Designing a minibinder for the DnaJ J domain

How does a small protein cover a surface where oily side chains lie right beside charged ones? Burying nonpolar groups is generally favorable, but taking water away from a charge is costly unless a partner replaces it. This mostly helical site on the J domain of the chaperone protein DnaJ from Rhodopseudomonas sp. poses that problem. All structures and binding outcomes here come from computer prediction, and none is measured in an experiment.

Target sequence: CYYETLEVERNADDSTLKSAFRKLAMKWHPDRNPGDPQCEIKFKEINEAYEVLKDGDKRAAYDRYG

Starting binder, 86 residues: SMSYEEQMEAEARKIFKLLEKLEDPEAAREMKEFIALILKRFRELKAAGISPEELRREFEANMHFLKTMREILEEMVAEKEAAEAQ

The predicted pose of the binder on its target:
């Protein structure tokens, strides 16, 4: 679930999504966590979640289908 | 034509100006230290002699991250300035 990935509620507004992404993206970034495969997976998941949820059309589709 | 580092540095400068407008010195320090780390790691990879294709992929990933942060900060500054105008 993308909302769980970003550690936000399903009704999070854009401001909340941006703050969550900024915090988590810096925390899990590969340059801060070199050579950690767990961090690479987490960082990729965080980027994917934000790319979908930041776009109103993609977010609406995600909320409906999945 | 600008080098990869010059392009990332130009984006970083935009981020730093936005951080000044937010007036949150702890957030600004944290972001500045992190961006310095990104640039340092990129220079280390270049010095280690990774392939031009690998270096380009690193550049593109770094630029995507920096641009995403700049866009977020632009919106935060716009929200702050709108609130102050009321």

The binder meets the target with its second and third helices. Helix 2 lies against target Arg22, Met26, Asp31, Arg32 and the loop residue His29. Helix 3 runs from target His29 and Ala25 across Phe21 and Arg22 to Lys18, Tyr50 and Glu51. Each trial alters the reference, meaning the best design so far, and is compared with it. The starting binder is the first reference.

Trial 1. What does Phe34Gln, in helix 2, do?

Result: Predicted binding is weaker. Binder Phe34 rests against target Met26, His29 and Arg32. Glutamine forms hydrogen bonds to His29 and Arg32 but leaves Met26, and binder Leu37 loses its hold on target Asp31 and Arg32. The new polar bonds, even with some gains along helix 3, apparently fail to repay the lost packing.

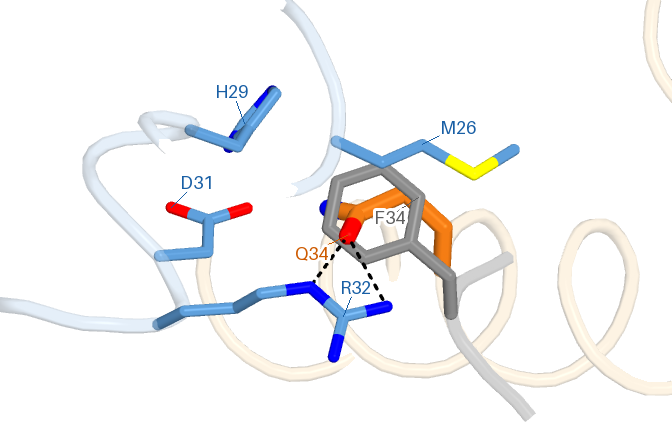
Phe34Gln, with the old side chain in gray, the new one in orange, and target Met26, His29, Asp31 and Arg32 in blue. These views use one predicted model apiece and draw its polar contacts as dashes; the text counts only contacts that most of the models share.

Trial 2. How does Phe34His/Phe65Tyr fare?

Result: The pair is predicted to diminish binding greatly. In the reference, binder Phe34 and Phe65 both touch target His29, and Phe65, on helix 3, also covers target Ala25. The variant cannot be placed reliably on the target. Both new rings are more polar, which may suit this patch badly, but their effects cannot be separated.

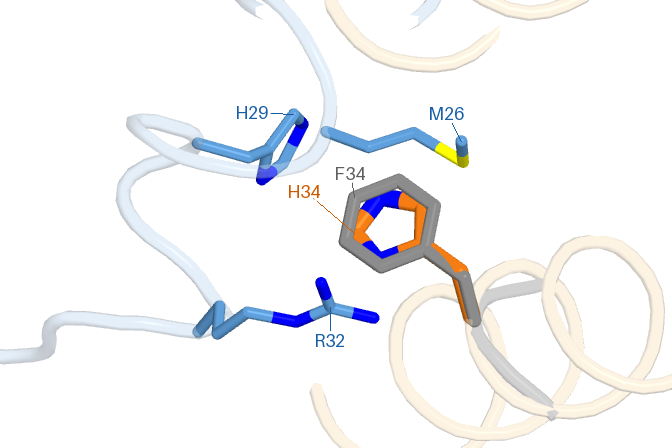
Phe34His overlaid on the reference pose, beside target Met26, His29 and Arg32.

Trial 3. What follows from Phe34Asp/Glu75Leu?

Result: This is a far poorer predicted binder, with no dependable bound structure. Aspartate puts a charge where the binder's ring meets target Met26, while leucine cannot form the salt bridge that joins Glu75, on helix 3, to target Lys18. Either change could be responsible, or both.

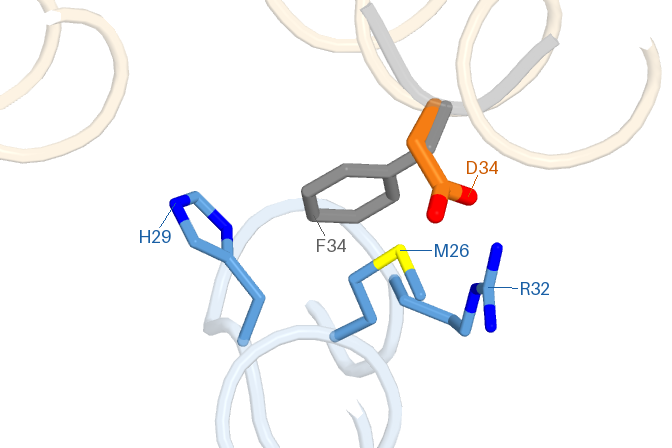
Phe34Asp superimposed on the reference pose, with target Met26, His29 and Arg32.

Trial 4. What is the effect of Ala27Ile, in helix 2?

Result: It is predicted to boost binding. Alanine only grazes target Arg22, whereas isoleucine settles against it, and binder Glu30 gains a salt bridge to the same arginine. Arginine has a hydrocarbon stem beneath its charged tip, so a larger nonpolar neighbor plausibly suits it. Ala27Ile joins the reference.

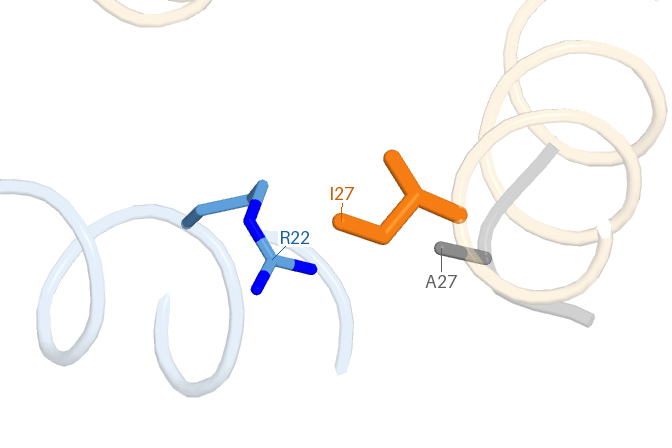
Ala27Ile next to target Arg22.

Trial 5. What happens with Phe34Val/Leu37Tyr, both in helix 2?

Result: The combination is expected to hurt binding. Valine still touches target Met26, His29 and Arg32, and tyrosine, like leucine, lies against target Asp31 and Arg32. Binder Glu33 and Arg41 gain salt bridges to target Arg32 and Asp31, respectively, while binder Glu30 loses its bridge to target Arg22. These contacts do not clearly explain the decline.

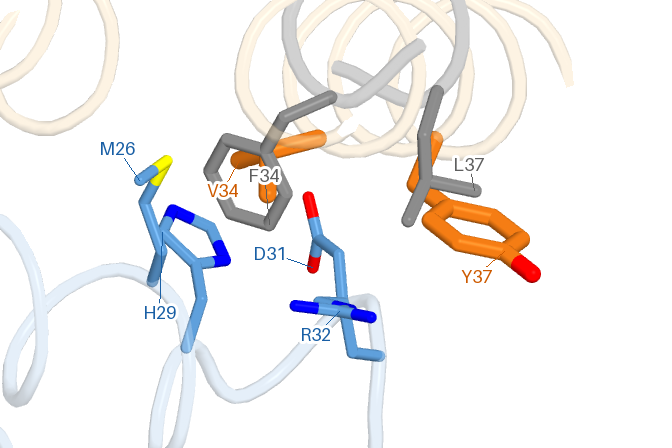
Phe34Val/Leu37Tyr with target Met26, His29, Asp31 and Arg32.

Trial 6. How does Leu45Lys/Glu75Asp compare with the reference?

Result: Predicted binding is stronger. Leu45, in helix 2, has no lasting contact with the target, but lysine there forms a salt bridge with target Asp31. Binder Arg41 also gains a hydrogen bond to that aspartate's backbone. On helix 3, the shorter Asp75 keeps the packing and salt bridge with target Lys18. Better pairing around Asp31 is a reasonable explanation, though neither substitution is tested alone. Both are carried forward.

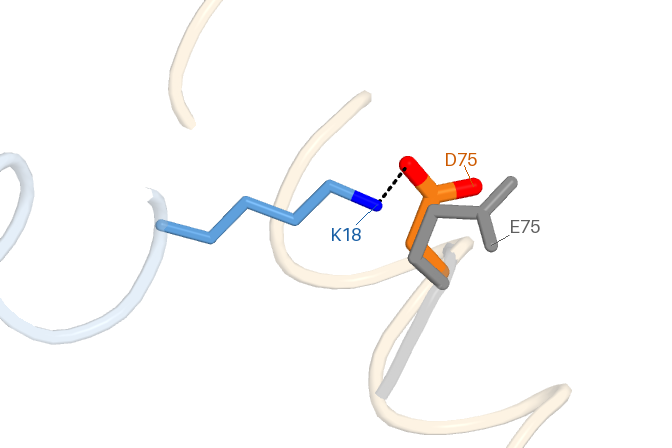
Glu75Asp beside target Lys18.

Trial 7. What does Ile72Trp, in helix 3, do?

Result: Predicted binding is much weaker. Isoleucine fits among target Lys18, Phe21 and Tyr50. Tryptophan touches target Lys18 and Arg22 and forms a hydrogen bond to the Lys18 backbone, but it leaves the aromatic rings. Binder Ile27 also loses its packing, and binder Arg41 its hydrogen bond. The large ring seems too bulky for the space.

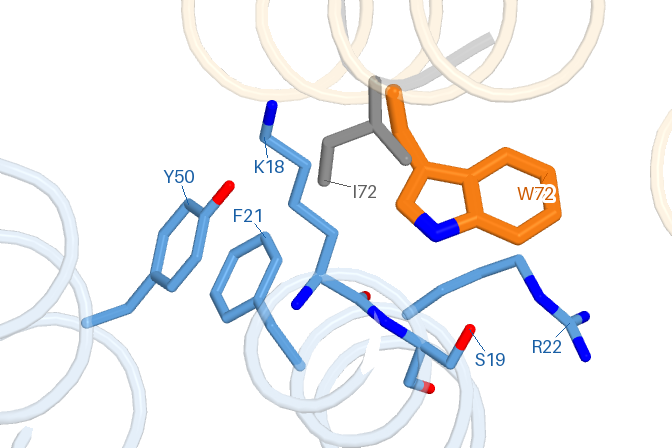
Ile72Trp among target Lys18, Ser19, Phe21, Arg22 and Tyr50.

Trial 8. What comes of Phe34Ser?

Result: The variant is a poorer predicted binder. Serine makes a hydrogen bond to target Arg32 but gives up the ring's packing against target Met26, His29 and Arg32. Binder Glu30 gains a hydrogen bond while binder Arg41 loses one. As with glutamine, polar bonding appears to be an inadequate replacement for nonpolar coverage.

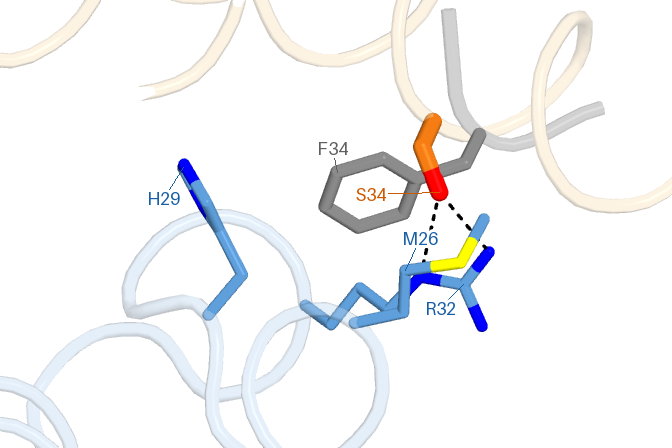
Phe34Ser with target Met26, His29 and Arg32.

Trial 9. What comes of Phe34Met?

Result: The variant is a better predicted binder. Methionine keeps the contacts with target Met26, His29 and Arg32, although binder Met31 slips off target Arg22. No added contact explains the gain, but a flexible nonpolar chain may follow this surface more closely than a rigid ring. The reference now carries Met34.

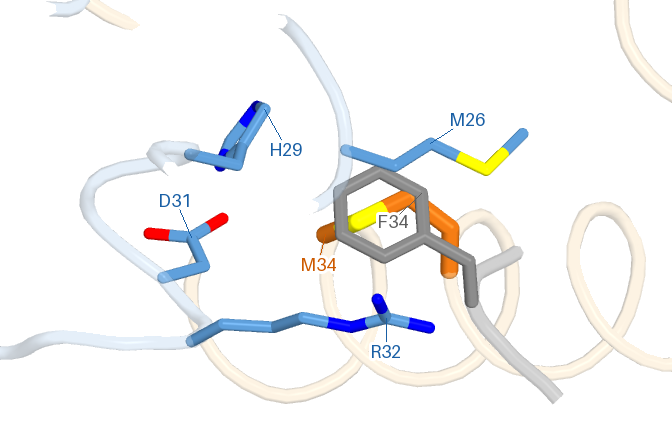
Phe34Met with target Met26, His29, Asp31 and Arg32.

Trial 10. How does Leu37Trp fare?

Result: It is expected to hurt binding severely. Leucine lies against target Asp31 and Arg32, whereas tryptophan meets target His29, Pro30 and Asp31 and leaves Arg32. Accommodating the larger side chain may disturb the way helix 2 sits by the target's loop.

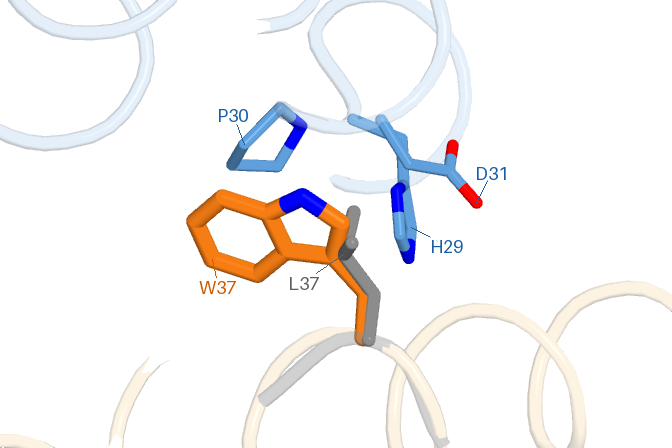
Leu37Trp near target His29, Pro30 and Asp31, with the earlier binder overlaid on the new pose.

Trial 11. What is the effect of Phe65Gln/Ile72Asp?

Result: The pair is predicted to diminish binding sharply, and no trustworthy complex emerges. In the reference, binder Phe65 covers target Ala25, His29 and Phe43, and binder Ile72 covers target Lys18, Phe21 and Tyr50. An amide and a charge probably strip helix 3 of much of its nonpolar face, though the share of each is unknown.

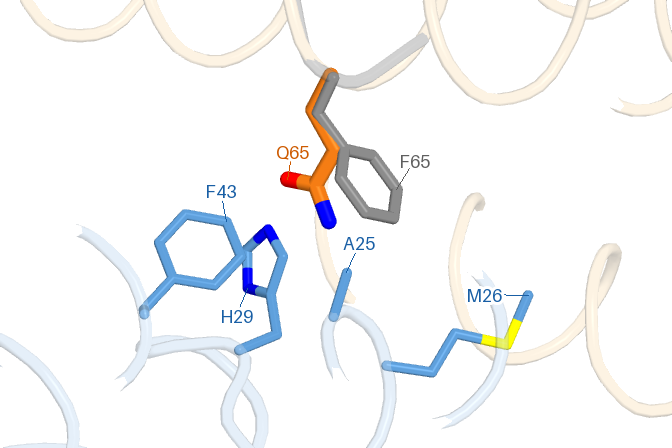
Phe65Gln placed on the reference pose, with target Ala25, Met26, His29 and Phe43.

Trial 12. What happens with Ile15Leu, in helix 1?

Result: Predicted binding is essentially unchanged. Neither side chain stays in contact with the target, and exchanging such similar residues presumably leaves the binder's fold intact. The reference keeps Ile15.

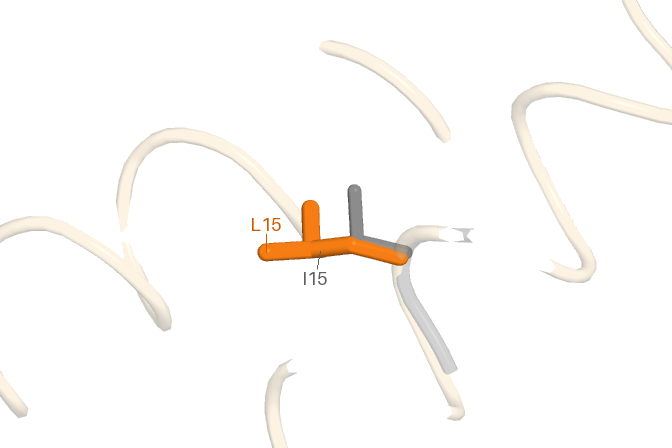
Ile15Leu, with no target residue near enough to be drawn.

Trial 13. What does Glu71Gln, in helix 3, do?

Result: It makes little difference to predicted binding. Both glutamate and glutamine merely brush target Lys54, which suggests that the negative charge contributes little here. Glu71 stays.

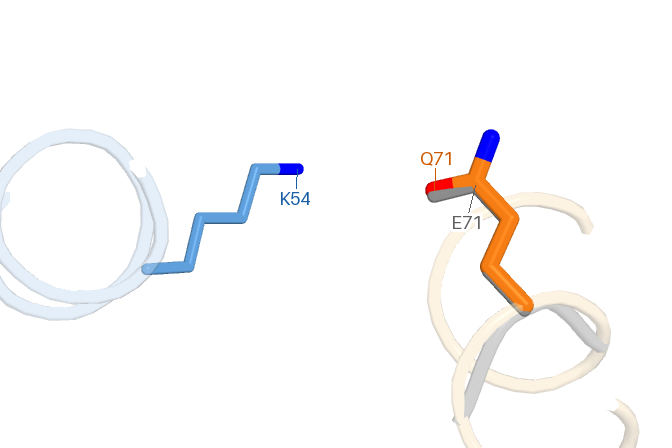
Glu71Gln near target Lys54.

Trial 14. How does Met69Lys, in helix 3, compare?

Result: This is a much poorer predicted binder. Methionine nestles against target Phe21 and Arg22, while the lysine variant has no reliable placement. Lysine is similarly long and flexible, so its charge is the likely problem, since it would be partly buried beside a positive arginine.

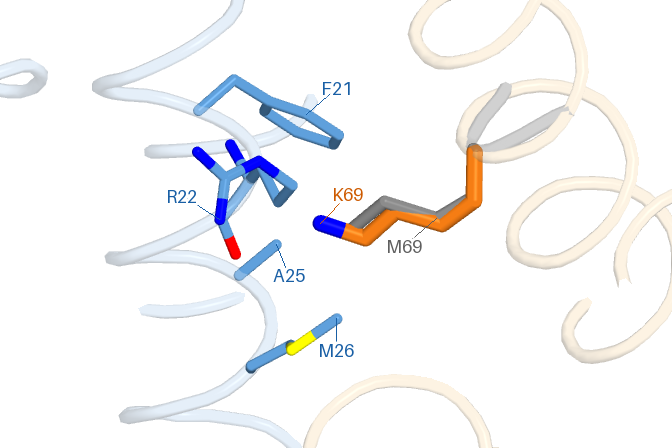
Met69Lys overlaid on the reference pose, with target Phe21, Arg22, Ala25 and Met26.

Trial 15. What follows from Met34Ala?

Result: Predicted binding is far weaker. Alanine still touches target Met26 but no longer reaches target His29 or Arg32. Being nonpolar is evidently not enough at this position, which also seems to need length.

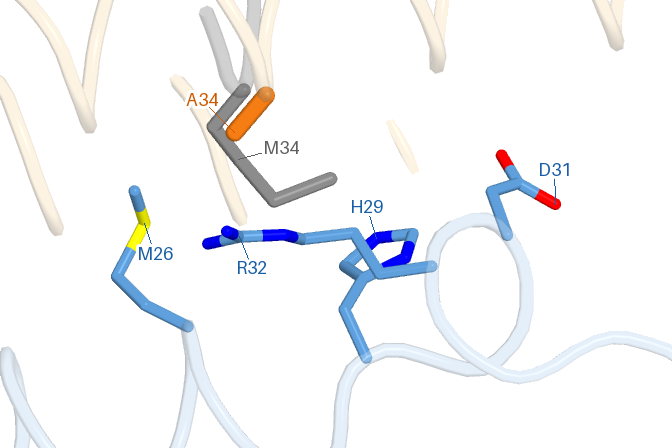
Met34Ala with target Met26, His29, Asp31 and Arg32.

Trial 16. What is the effect of His64Lys, in helix 3?

Result: Binding is expected to stay about the same. Histidine's hydrogen bond to target Glu51 becomes a salt bridge from lysine. The added attraction may be offset by the cost of dehydrating and ordering a flexible charged chain. The reference retains His64.

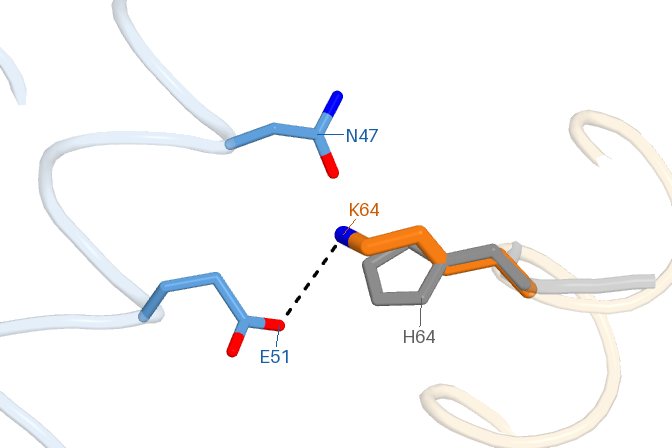
His64Lys beside target Asn47 and Glu51.

Trial 17. How does Leu37Tyr fare by itself?

Result: It is predicted to diminish binding greatly. Tyrosine touches target Asp31 and Arg32 just as leucine does, so the contacts leave the loss unexplained. Together with the tryptophan result, it suggests that large aromatic rings fit poorly here. The milder decline in trial 5 involves valine at binder position 34 and a different reference.

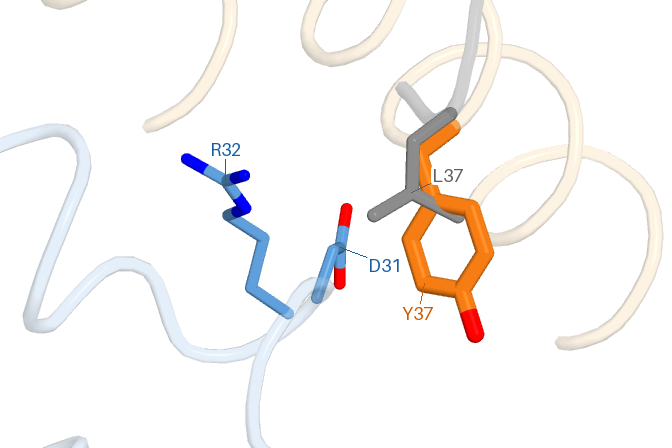
Leu37Tyr against target Asp31 and Arg32.

Trial 18. What happens with Ile27Tyr/Met69Ser?

Result: The pair is expected to hurt binding badly. Tyrosine keeps contact with target Arg22 and adds target Met26, but serine loses methionine's packing against target Phe21 and Arg22. Binder Met76 picks up target Arg22, while binder Met34 leaves target Met26. Losing Met69 is a plausible cause, given trial 14, but tyrosine may also contribute.

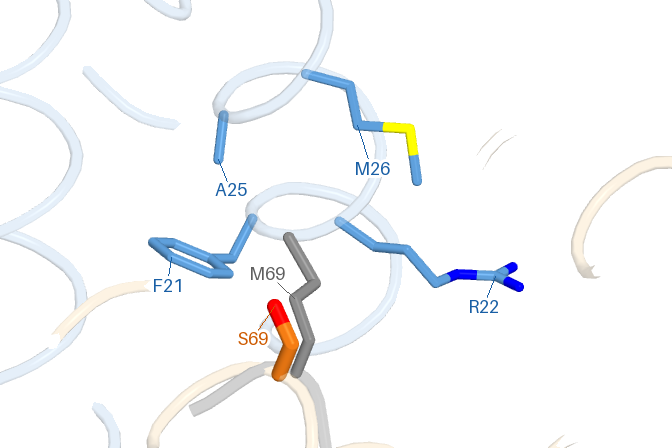
Met69Ser with target Phe21, Arg22, Ala25 and Met26.

Trial 19. What does Glu58Lys, in helix 3, do?

Result: Predicted binding holds roughly level. Glutamate sits near target Asp31, another negative charge. Lysine removes that pairing but finds no stable partner on the target, so the repulsion is probably mild. The substitution is not kept.

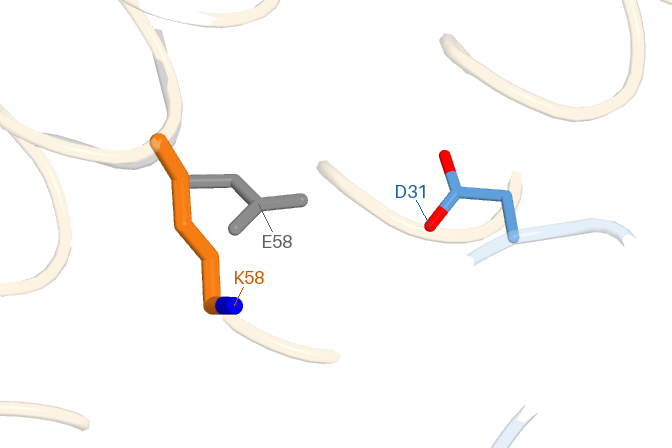
Glu58Lys near target Asp31.

The best design overall is the reference from trial 9. It carries Ala27Ile/Phe34Met/Leu45Lys/Glu75Asp and is a far better predicted binder than the start, with a confidently modelled interface.

Final sequence: SMSYEEQMEAEARKIFKLLEKLEDPEIAREMKEMIALILKRFREKKAAGISPEELRREFEANMHFLKTMREILEDMVAEKEAAEAQ

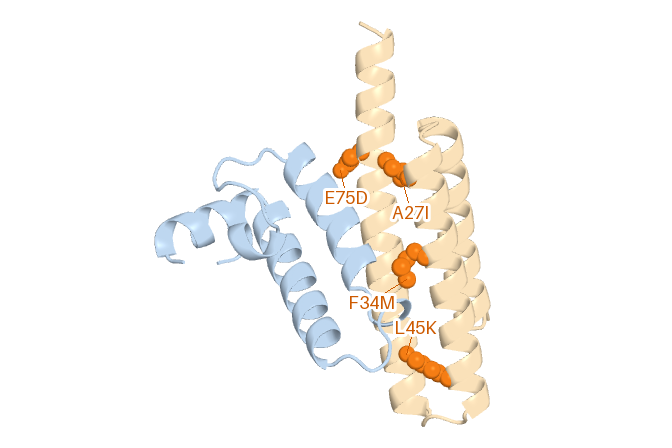
The whole final complex, with the target in pale blue, the binder in pale orange and the side chains that differ from the start as orange spheres.

For this target, the predictions favor a binder with closely fitted nonpolar side chains on two helices. On helix 2, they favor isoleucine at 27 against target Arg22, a long nonpolar chain at 34 across target Met26, His29 and Arg32 (methionine being the best tried), and leucine at 37 beside target Asp31 and Arg32. On helix 3, they favor keeping Phe65, Met69 and Ile72 over the patch that includes target Phe21, Ala25, Phe43 and Tyr50, although Phe65 is only ever changed alongside another residue.

Around that core, the favored design pairs binder Asp75 with target Lys18, binder Arg41 with the backbone of target Asp31, and binder His64 with target Glu51. Binder Lys45 is less certain, because its salt bridge is not among the final contacts. The changes tried at binder positions 15, 58, 64 and 71 matter little. The predictions argue against small or polar residues at 34, large aromatic rings at 37 or 72, and charged or polar replacements in the nonpolar face of helix 3.